A protein surface that mixes charged side chains with exposed hydrophobic ones poses an awkward problem: a binder has to cover it while paying for the water it strips from each polar group. The target here, a transporter from Clostridium (possibly just one domain of it), spreads such a surface over strands, loops and a helix. The binder is an antibody Fv.

The target sequence is: MGNLISPSPISAPPNSIPSKSRGYNNIDLTGVNINGNALKGLMFKPIYMWLRDGTEFWCWISYIFSPHLGGFMWDGFRWINFEVDLRKIDVYSD

The starting design is: VH: QVQLVQSGAEVKKPGSSVKVSCKASGYTSNNDIFSWVRQAPGQGLEWMGRINQSKGTINYAQKFQGRVTITADKSTSTAYMELSSLRSEDTAVYYCARYSLVRSPGEDVEYWGQGTTVTVSS VL: QSVLTQPPSASGTPGQRVTISCSGSSSIMRKDDINWYQQLPGTAPKLLIYDNSYRPRGVPDRFSGSKSGTSASLAISGLQSEDEADYYCAATDLGGKYTVFGGGIKLTVL

Folding the sequences together gives this model.
């Protein structure tokens, strides 16, 4: 990490949830998106994420260190720290 | 620290039911996935089912479908497993385990309860 | 679900490398994530390897996991007497809905 302070979310996420059918599908275990390269363009802004087990949430990606990404997730009241395995992401949308 | 504490040992008669509790403390995420695994004396691990508390979805192993009911109470961070129509072969240690796809940084991937011994005897 | 097969036992001497296998159908091995568990006598299982090859915090790097073809492997290098335990593989589908355990393998350190 550099010496700069990473951007943090200061506002609640958008009021409406994006359509899952119009989101970006994660590629299988052999695909490029497993390493988070496509997700790098979506860092430092609110995005909506669906995990393979059906869990869904607004998040704010602050770092991608394979096999994980993390940052902040919205718990309904505040942004809290989170981390998730890249291979468990199903769909994401900005 | 995340801890899973299970209810105490139980002795049951054949044909009755048992309900085992698993209370989680130290949660830092809203992802509540609990699995139940049992182990009969001298035998291997046997997965029974799981609940995704945040989505309300439940999945059971085929062997236990119809006899097991897994529930959870999000307000108390407690998962439950009820096994009905008990037989002597249901004598086992029953474990709960929590797996989280979404974790606090530095949190372990998976936590296990201490186990609950259930003895079914006439 | 599907069946995972493990040999019933294995043995080694201190300092050796031991490889423990877990076999399943091609659909399990292609799609499902494989976890490995250590169980010492009288204790709850402990996760050693998750998602085929990753170690949780606190697990020594002499434990390693891999998956290839129709089998998964747990390798233990620098075998120690405290590694004597039962070891289980488990397969979980990518949606996290179902898990199946292998039958377990008793590792003896002589």
């Amino acid at each position: 990490m550099g010496n700069l302070i990473s951007p943090s979310p200061i506002s609640a996420p958008p009021n409406s949830i994006p359509s899952k059918s119009r989101g970006y599908n994660n590629i299988d275990l052999t695909g490029v998106n497993i390493n988070g390269n496509a997700l790098k363009g979506l860092m430092f802004k609110p995005i909506y994420m669906w995990l393979r087990d059906g869990t869904e949430f607004w998040c704010w990606i602050s770092y991608i260190f394979s096999p994980h990404l993390g940052g902040f997730m919205w718990d309904g009241f505040r942004w809290i720290n989170f981390e998730v395995d890249l291979r468990k992401i199903d769909v994401y949308s900005d | 620290q995340v801890q899973l504490v299970q209810s105490g040992a139980e002795v049951k008669k054949p044909g009755s039911s048992v309900k085992v509790s698993c209370k989680a403390s130290g949660y830092t995420s809203n992802n509540d996935i609990f699995s139940w695994v049992r182990q009969a004396p001298g035998q291997g691990l046997e997965w029974m089912g799981r609940i995704n508390q945040s989505k309300g979805t439940i999945n059971y192993a085929q062997k236990f479908q119809g006899r097991v009911t897994i529930t959870a109470d999000k307000s108390t961070s407690t998962a439950y497993m009820e096994l009905s129509s008990l037989r002597s072969e249901d004598t086992a240690v029953y474990y709960c385990a929590r797996y989280s796809l979404v974790r606090s940084p530095g949190e372990d991937v998976e936590y296990w309860g201490q186990g609950t011994t259930v003895t079914v005897s006439s | 679900q599907s069946v995972l097969t493990q040999p019933p036992s294995a043995s080694g001497t201190p300092g050796q490398r031991v490889t423990i296998s877990c076999s399943g159908s091609s659909s399990i091995m292609r799609k499902d994530d494989i976890n490995w568990y250590q169980q010492l006598p009288g204790t709850a299982p402990k996760l050693l390897i998750y998602d085929n090859s990753y170690r949780p915090r606190g697990v020594p790097d002499r434990f390693s996991g891999s998956k290839s073809g129709t089998s998964a492997s747990l390798a233990i290098s620098g075998l120690q007497s405290e590694d004597e335990a039962d070891y289980y593989c488990a397969a979980t589908d990518l949606g996290g809905k179902y898990t199946v355990f292998g039958g377990g393998i008793k590792l003896t350190v002589l």

Every structure here is computed, and every effect on binding is a call from a model's assessment of the interface, not a measurement. Numbering is sequential along each chain. Binder residues are marked heavy or light, and all others belong to the target.

The first step is heavy N52L in CDR-H2, where the asparagine hydrogen bonds to the target's loop residue Asp53, including its backbone. The mutation is predicted to be favorable for binding and is carried forward. Leucine gives up the hydrogen bonds and rests against Asp53 and Gly54, while heavy Ile33 gains contact with Asp53, heavy Lys55 with Glu56 and heavy Val102 with Leu51. A snug fit against this loop may be worth more than hydrogen bonds that water can also supply.

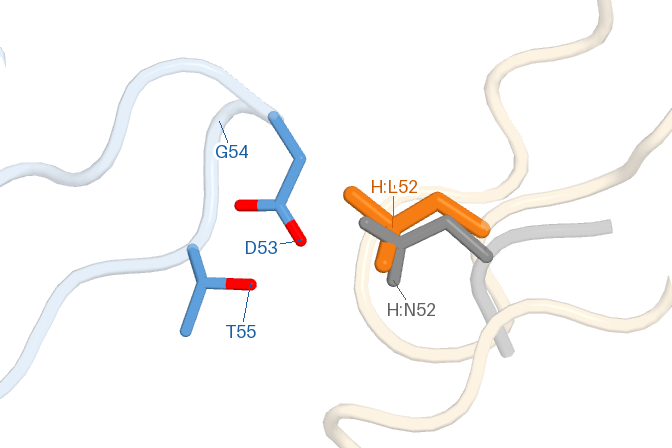
Heavy N52L is shown beside Asp53, Gly54 and Thr55, with the old side chain gray, the new one orange and target residues blue. These views use one predicted model apiece and draw its polar contacts as dashes; the text goes by what most predictions agree on, which may be fewer bonds.

Heavy L52F next replaces that leucine, which touches Asp53 and Gly54. This binder is predicted to underperform the best design so far by a wide margin. Phenylalanine keeps only Asp53. Light Arg57 gains a salt bridge to Glu83, but heavy Ile33, Val102 and Ser104 all lose contacts, suggesting that in this particular background the ring unsettles other parts of the interface.

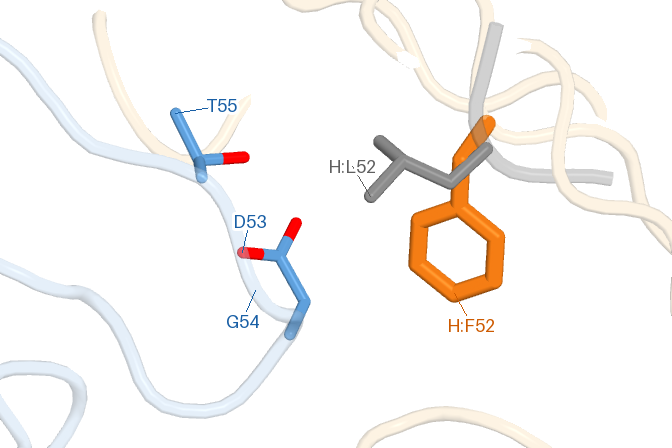
Heavy L52F is shown with target Asp53, Gly54 and Thr55.

Light L94Q changes a CDR-L3 leucine that lies against Arg52, Arg87 and Lys88. Predicted engagement of the target wanes. Glutamine only grazes those residues, and heavy Ser104 loses its hydrogen bond to Asn81. Arginine and lysine carry their charges on long hydrocarbon stems, which probably suit a leucine neighbor.

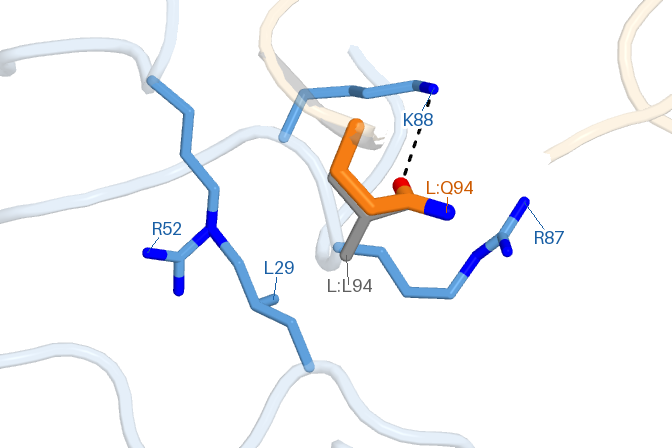
Light L94Q appears with target Leu29, Arg52, Arg87 and Lys88.

The next step pairs heavy L101P with light L94D. The heavy leucine, in CDR-H3, touches Leu51, Asp53 and Lys88, and the light one touches Arg52, Arg87 and Lys88. Computed binding is far down against the best design so far. Proline retains only Leu51, aspartate scarcely reaches Arg52, and heavy Leu52, Lys55 and Val102 lose contacts too. Lost packing is a likely cause, though the blame cannot be divided between the mutations.

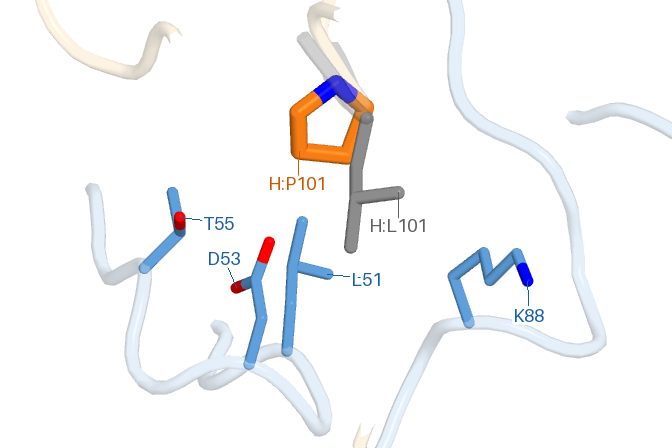
Heavy L101P is drawn with target Leu51, Asp53, Thr55 and Lys88.

Heavy S104L replaces a CDR-H3 serine that hydrogen bonds to the backbone of Asn81. It is predicted to be favorable for binding and is kept. Leucine settles onto the strand residues Ile80 and Phe82, although heavy Val102 slips away from Leu51. Burying these hydrophobic side chains plausibly more than repays the lost hydrogen bond.

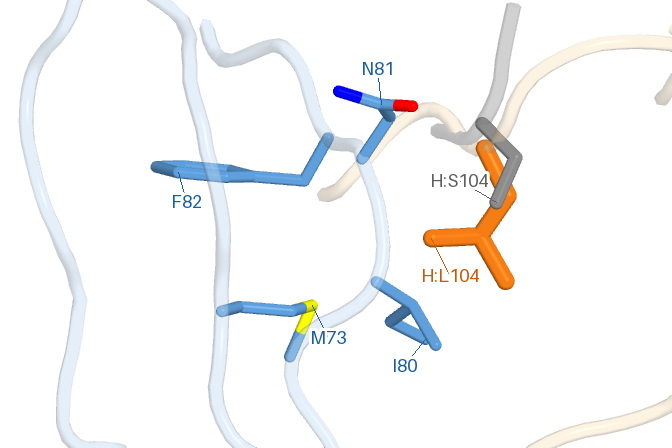
Heavy S104L is shown with target Met73, Ile80, Asn81 and Phe82.

Heavy Q53F alters a CDR-H2 glutamine with no lasting target contact. The resulting binder is expected to match the best design so far and, like any tie here, is not carried forward. Phenylalanine finds no steady partner either, so it presumably has nothing to bury.

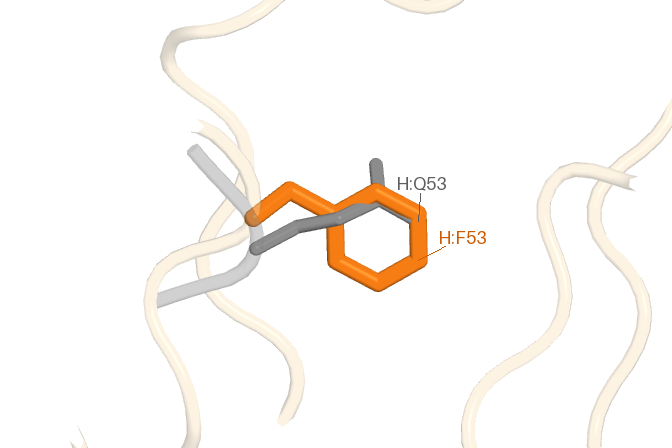
Heavy Q53F is shown with no target residue near enough to draw.

Heavy R103N changes a CDR-H3 arginine that leans on Glu83 and pairs with it through a backbone-to-backbone hydrogen bond. Modelled engagement persists unchanged. Asparagine preserves both interactions, which suggests that this position works mainly through its main chain.

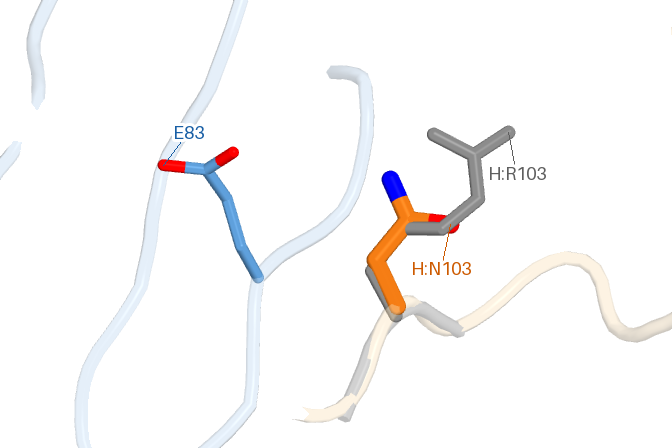
Heavy R103N appears beside target Glu83.

Heavy S54N replaces a CDR-H2 serine that makes no consistent contact with the target. Predicted binding is flat against the best design so far. Asparagine is similarly unengaged, and heavy Lys55 stops packing against Glu56 at no apparent cost.

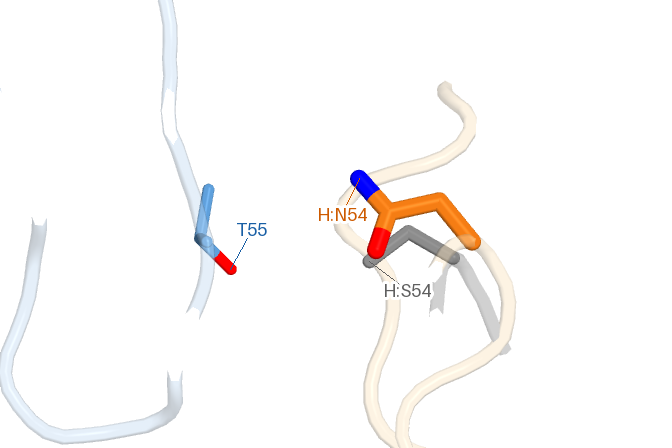
Heavy S54N is drawn with target Thr55.

Heavy D32Y and heavy I33T come together in CDR-H1, where the aspartate has no steady partner and the isoleucine touches Asp53. The pair is predicted to be favorable for binding, and both are kept. Tyrosine makes no steady contact and threonine only brushes Asp53. Elsewhere, heavy Ser29 now packs against and hydrogen bonds to Asp75, light Leu94 trades its packing on Lys88 for a backbone hydrogen bond, and heavy Lys55 loses its packing on Glu56. The benefit may come indirectly from shifted loops, and neither mutation can be credited alone.

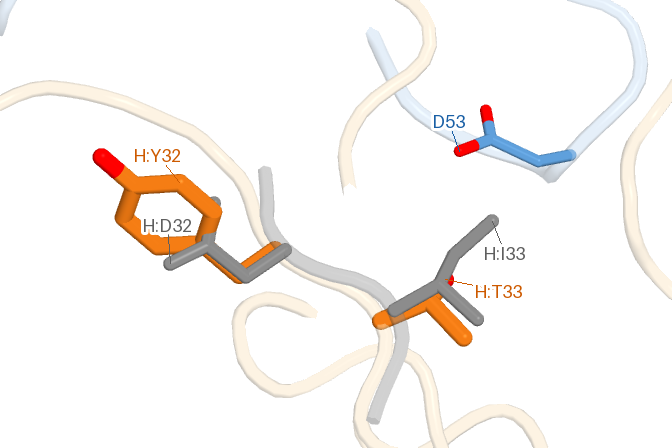
Heavy D32Y and I33T are shown with target Asp53.

Light Y54M changes a CDR-L2 tyrosine that only skims Pro67. This binder is predicted to match the best design so far. Methionine skims His68 instead, so the position seems too peripheral for the swap to matter.

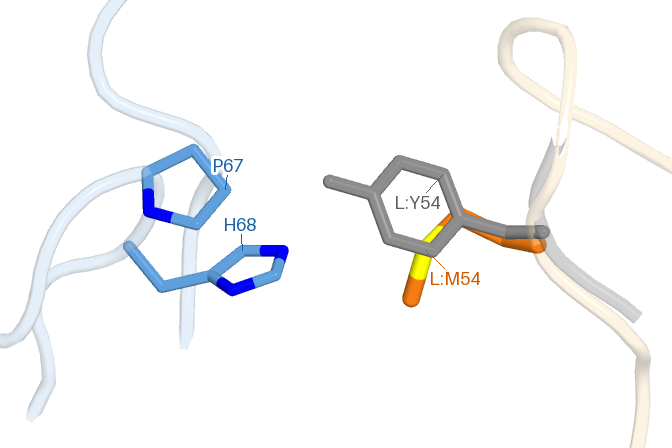
Light Y54M appears with target Pro67 and His68.

Heavy L52F is now tried in the current background, where the leucine still touches Asp53 and Gly54. Computed engagement is essentially unchanged, and leucine stays. This time the ring covers Asp53, Gly54 and Thr55. Heavy Leu101 and light Tyr54 gain contacts, while heavy Asn31 and light Leu94 lose some. The mutations kept since the earlier attempt may let the interface accommodate the ring, a reminder that a substitution's effect depends on its surroundings.

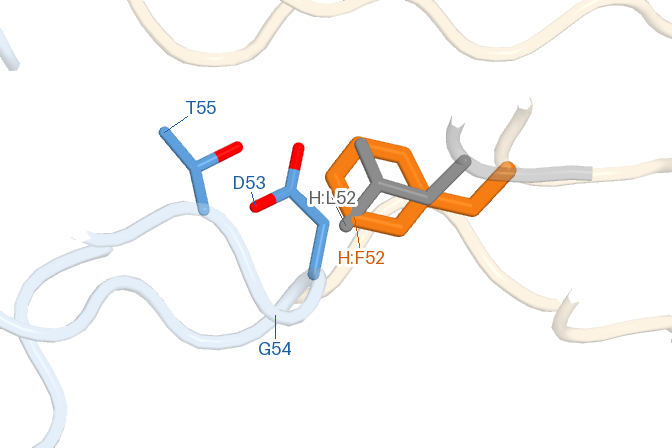
Heavy L52F is drawn beside target Asp53, Gly54 and Thr55.

The next step combines heavy L104S, at the leucine on Ile80 and Phe82, with light K97Q, at a CDR-L3 lysine resting on Asp53. Predicted binding is down against the best design so far. Serine recovers its hydrogen bond to the Asn81 backbone, and glutamine hardly reaches Arg52. Heavy Ser29 also lets go of Asp75, and light Leu94 of Arg52. Uncovering the hydrophobic patch would fit the earlier result at heavy position 104, but the light mutation may contribute.

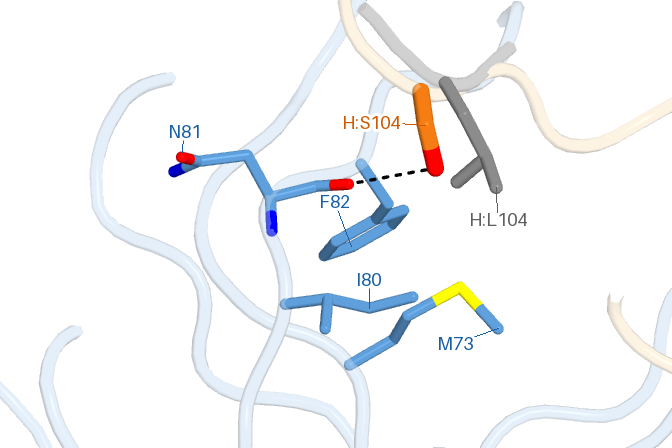
Heavy L104S is shown with target Met73, Ile80, Asn81 and Phe82.

Light D33Y replaces a CDR-L1 aspartate that forms salt bridges with the helical residues Arg87 and Lys88. It is predicted to be neutral for binding. Tyrosine hydrogen bonds to Asp85 and lies against Asp85 and Lys88, while light Leu94 loses its backbone hydrogen bond. The new contacts apparently offset the lost ones.

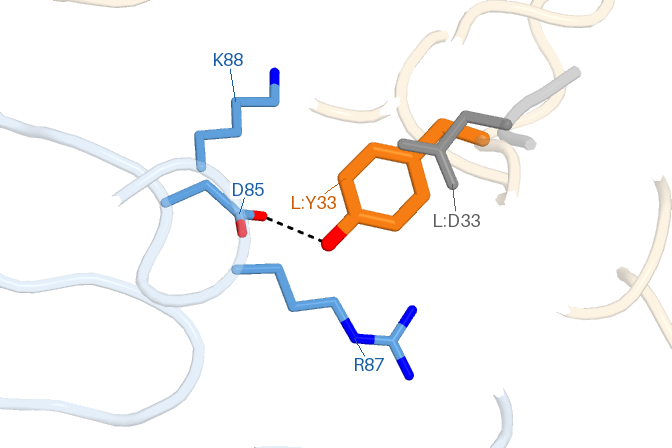
Light D33Y appears with target Asp85, Arg87 and Lys88.

Light K97R changes the lysine that rests on Asp53. The binder with arginine is expected to match the best design so far. It keeps that contact and adds a hydrogen bond to the Arg52 backbone, but light Leu94 loses touch with Arg52, perhaps making an even trade.

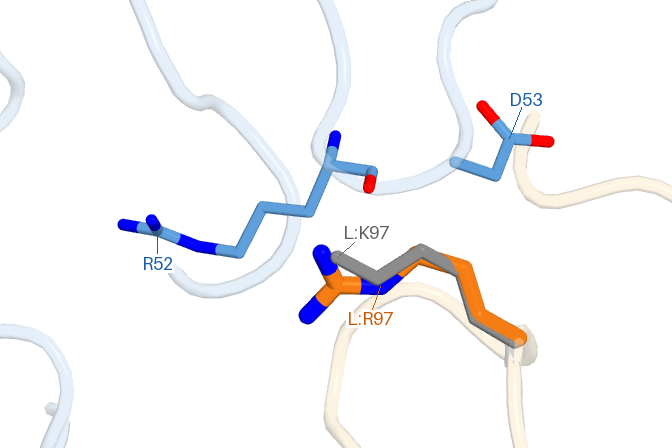
Light K97R is drawn with target Arg52 and Asp53.

Heavy L101K replaces the leucine lying among Leu51, Asp53 and Lys88. Predicted engagement wanes sharply. Lysine still touches Asp53 and Lys88, but it abandons Leu51 and brings its positive charge close to that of Lys88. Heavy Leu52, heavy Ser29 and light Leu94 lose contacts, although heavy Tyr27 gains a hydrogen bond to Asp75. Repulsion and lost hydrophobic packing probably act together.

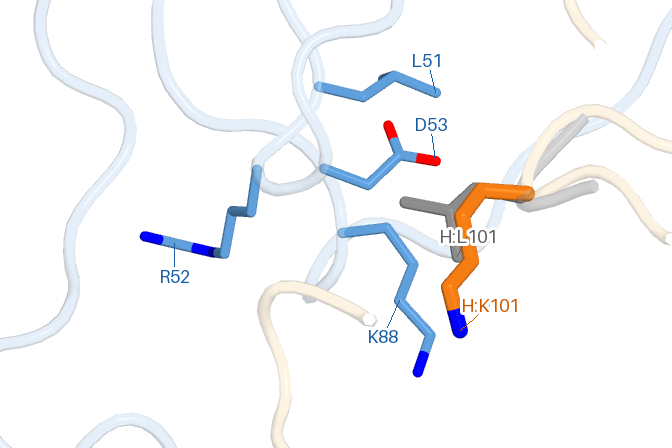
Heavy L101K is shown with target Leu51, Arg52, Asp53 and Lys88.

Heavy V102I enlarges a CDR-H3 valine that sits on Phe57 and Phe82. Computed binding is flat against the best design so far. Isoleucine additionally reaches Leu51 and Met73, while heavy Ser29 loses its hold on Asp75, so the local gain may be cancelled elsewhere.

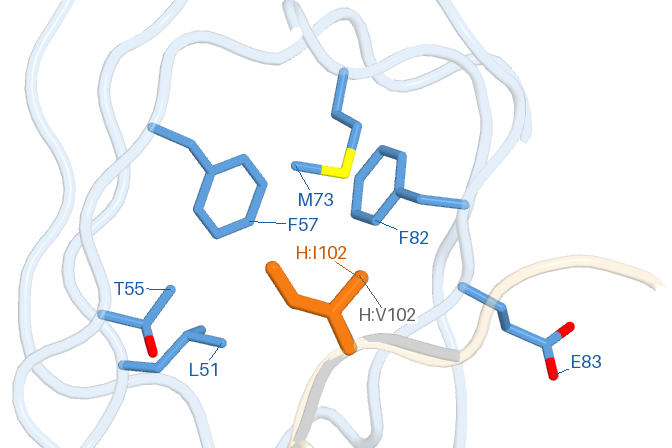
Heavy V102I appears with target Leu51, Thr55, Phe57, Met73, Phe82 and Glu83.

The best design overall carries heavy D32Y, I33T, N52L and S104L with an unchanged light chain. It is predicted to bind far better than the start, and its interface is modelled with confidence.

Its sequence is: VH: QVQLVQSGAEVKKPGSSVKVSCKASGYTSNNYTFSWVRQAPGQGLEWMGRILQSKGTINYAQKFQGRVTITADKSTSTAYMELSSLRSEDTAVYYCARYSLVRLPGEDVEYWGQGTTVTVSS VL: QSVLTQPPSASGTPGQRVTISCSGSSSIMRKDDINWYQQLPGTAPKLLIYDNSYRPRGVPDRFSGSKSGTSASLAISGLQSEDEADYYCAATDLGGKYTVFGGGIKLTVL

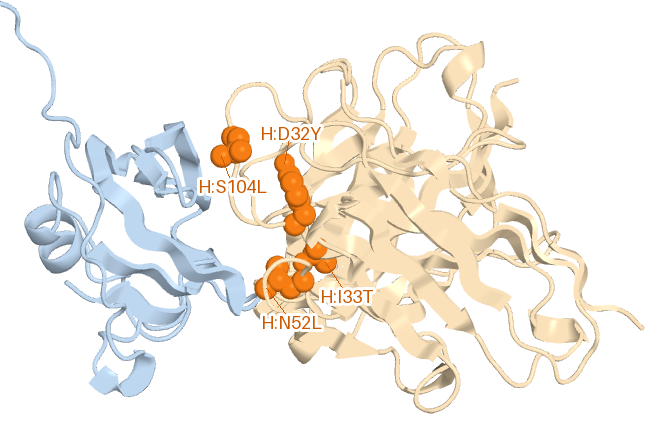
The whole final complex is shown with the target pale blue, the binder pale orange and side chains that differ from the start as orange spheres.

The predictions favor a binder that lays aliphatic CDR-H3 side chains across the target's strands: leucine at heavy 101 against Leu51, valine or isoleucine at heavy 102 against Phe57 and Phe82, and leucine at heavy 104 against Ile80 and Phe82. Between them, heavy 103 pairs with the Glu83 backbone as either arginine or asparagine. Leucine is also favored at heavy 52, over Asp53 and Gly54, and at light 94, against Arg52 and Arg87.

Polar contacts surround this core. Heavy Lys55 pairs with Glu56, and heavy Ser29 reaches Asp75 in the design carrying heavy Tyr32 and Thr33. Light 33 accepts aspartate or tyrosine, and light 97 lysine or arginine. The predictions argue against a positive charge at heavy 101, a polar side chain at light 94, and the combination of heavy Pro101 with light Asp94. Phenylalanine at heavy 52 is at best tolerated, and the lone swaps at heavy 53, heavy 54 and light 54, which scarcely meet the target, bring no expected gain.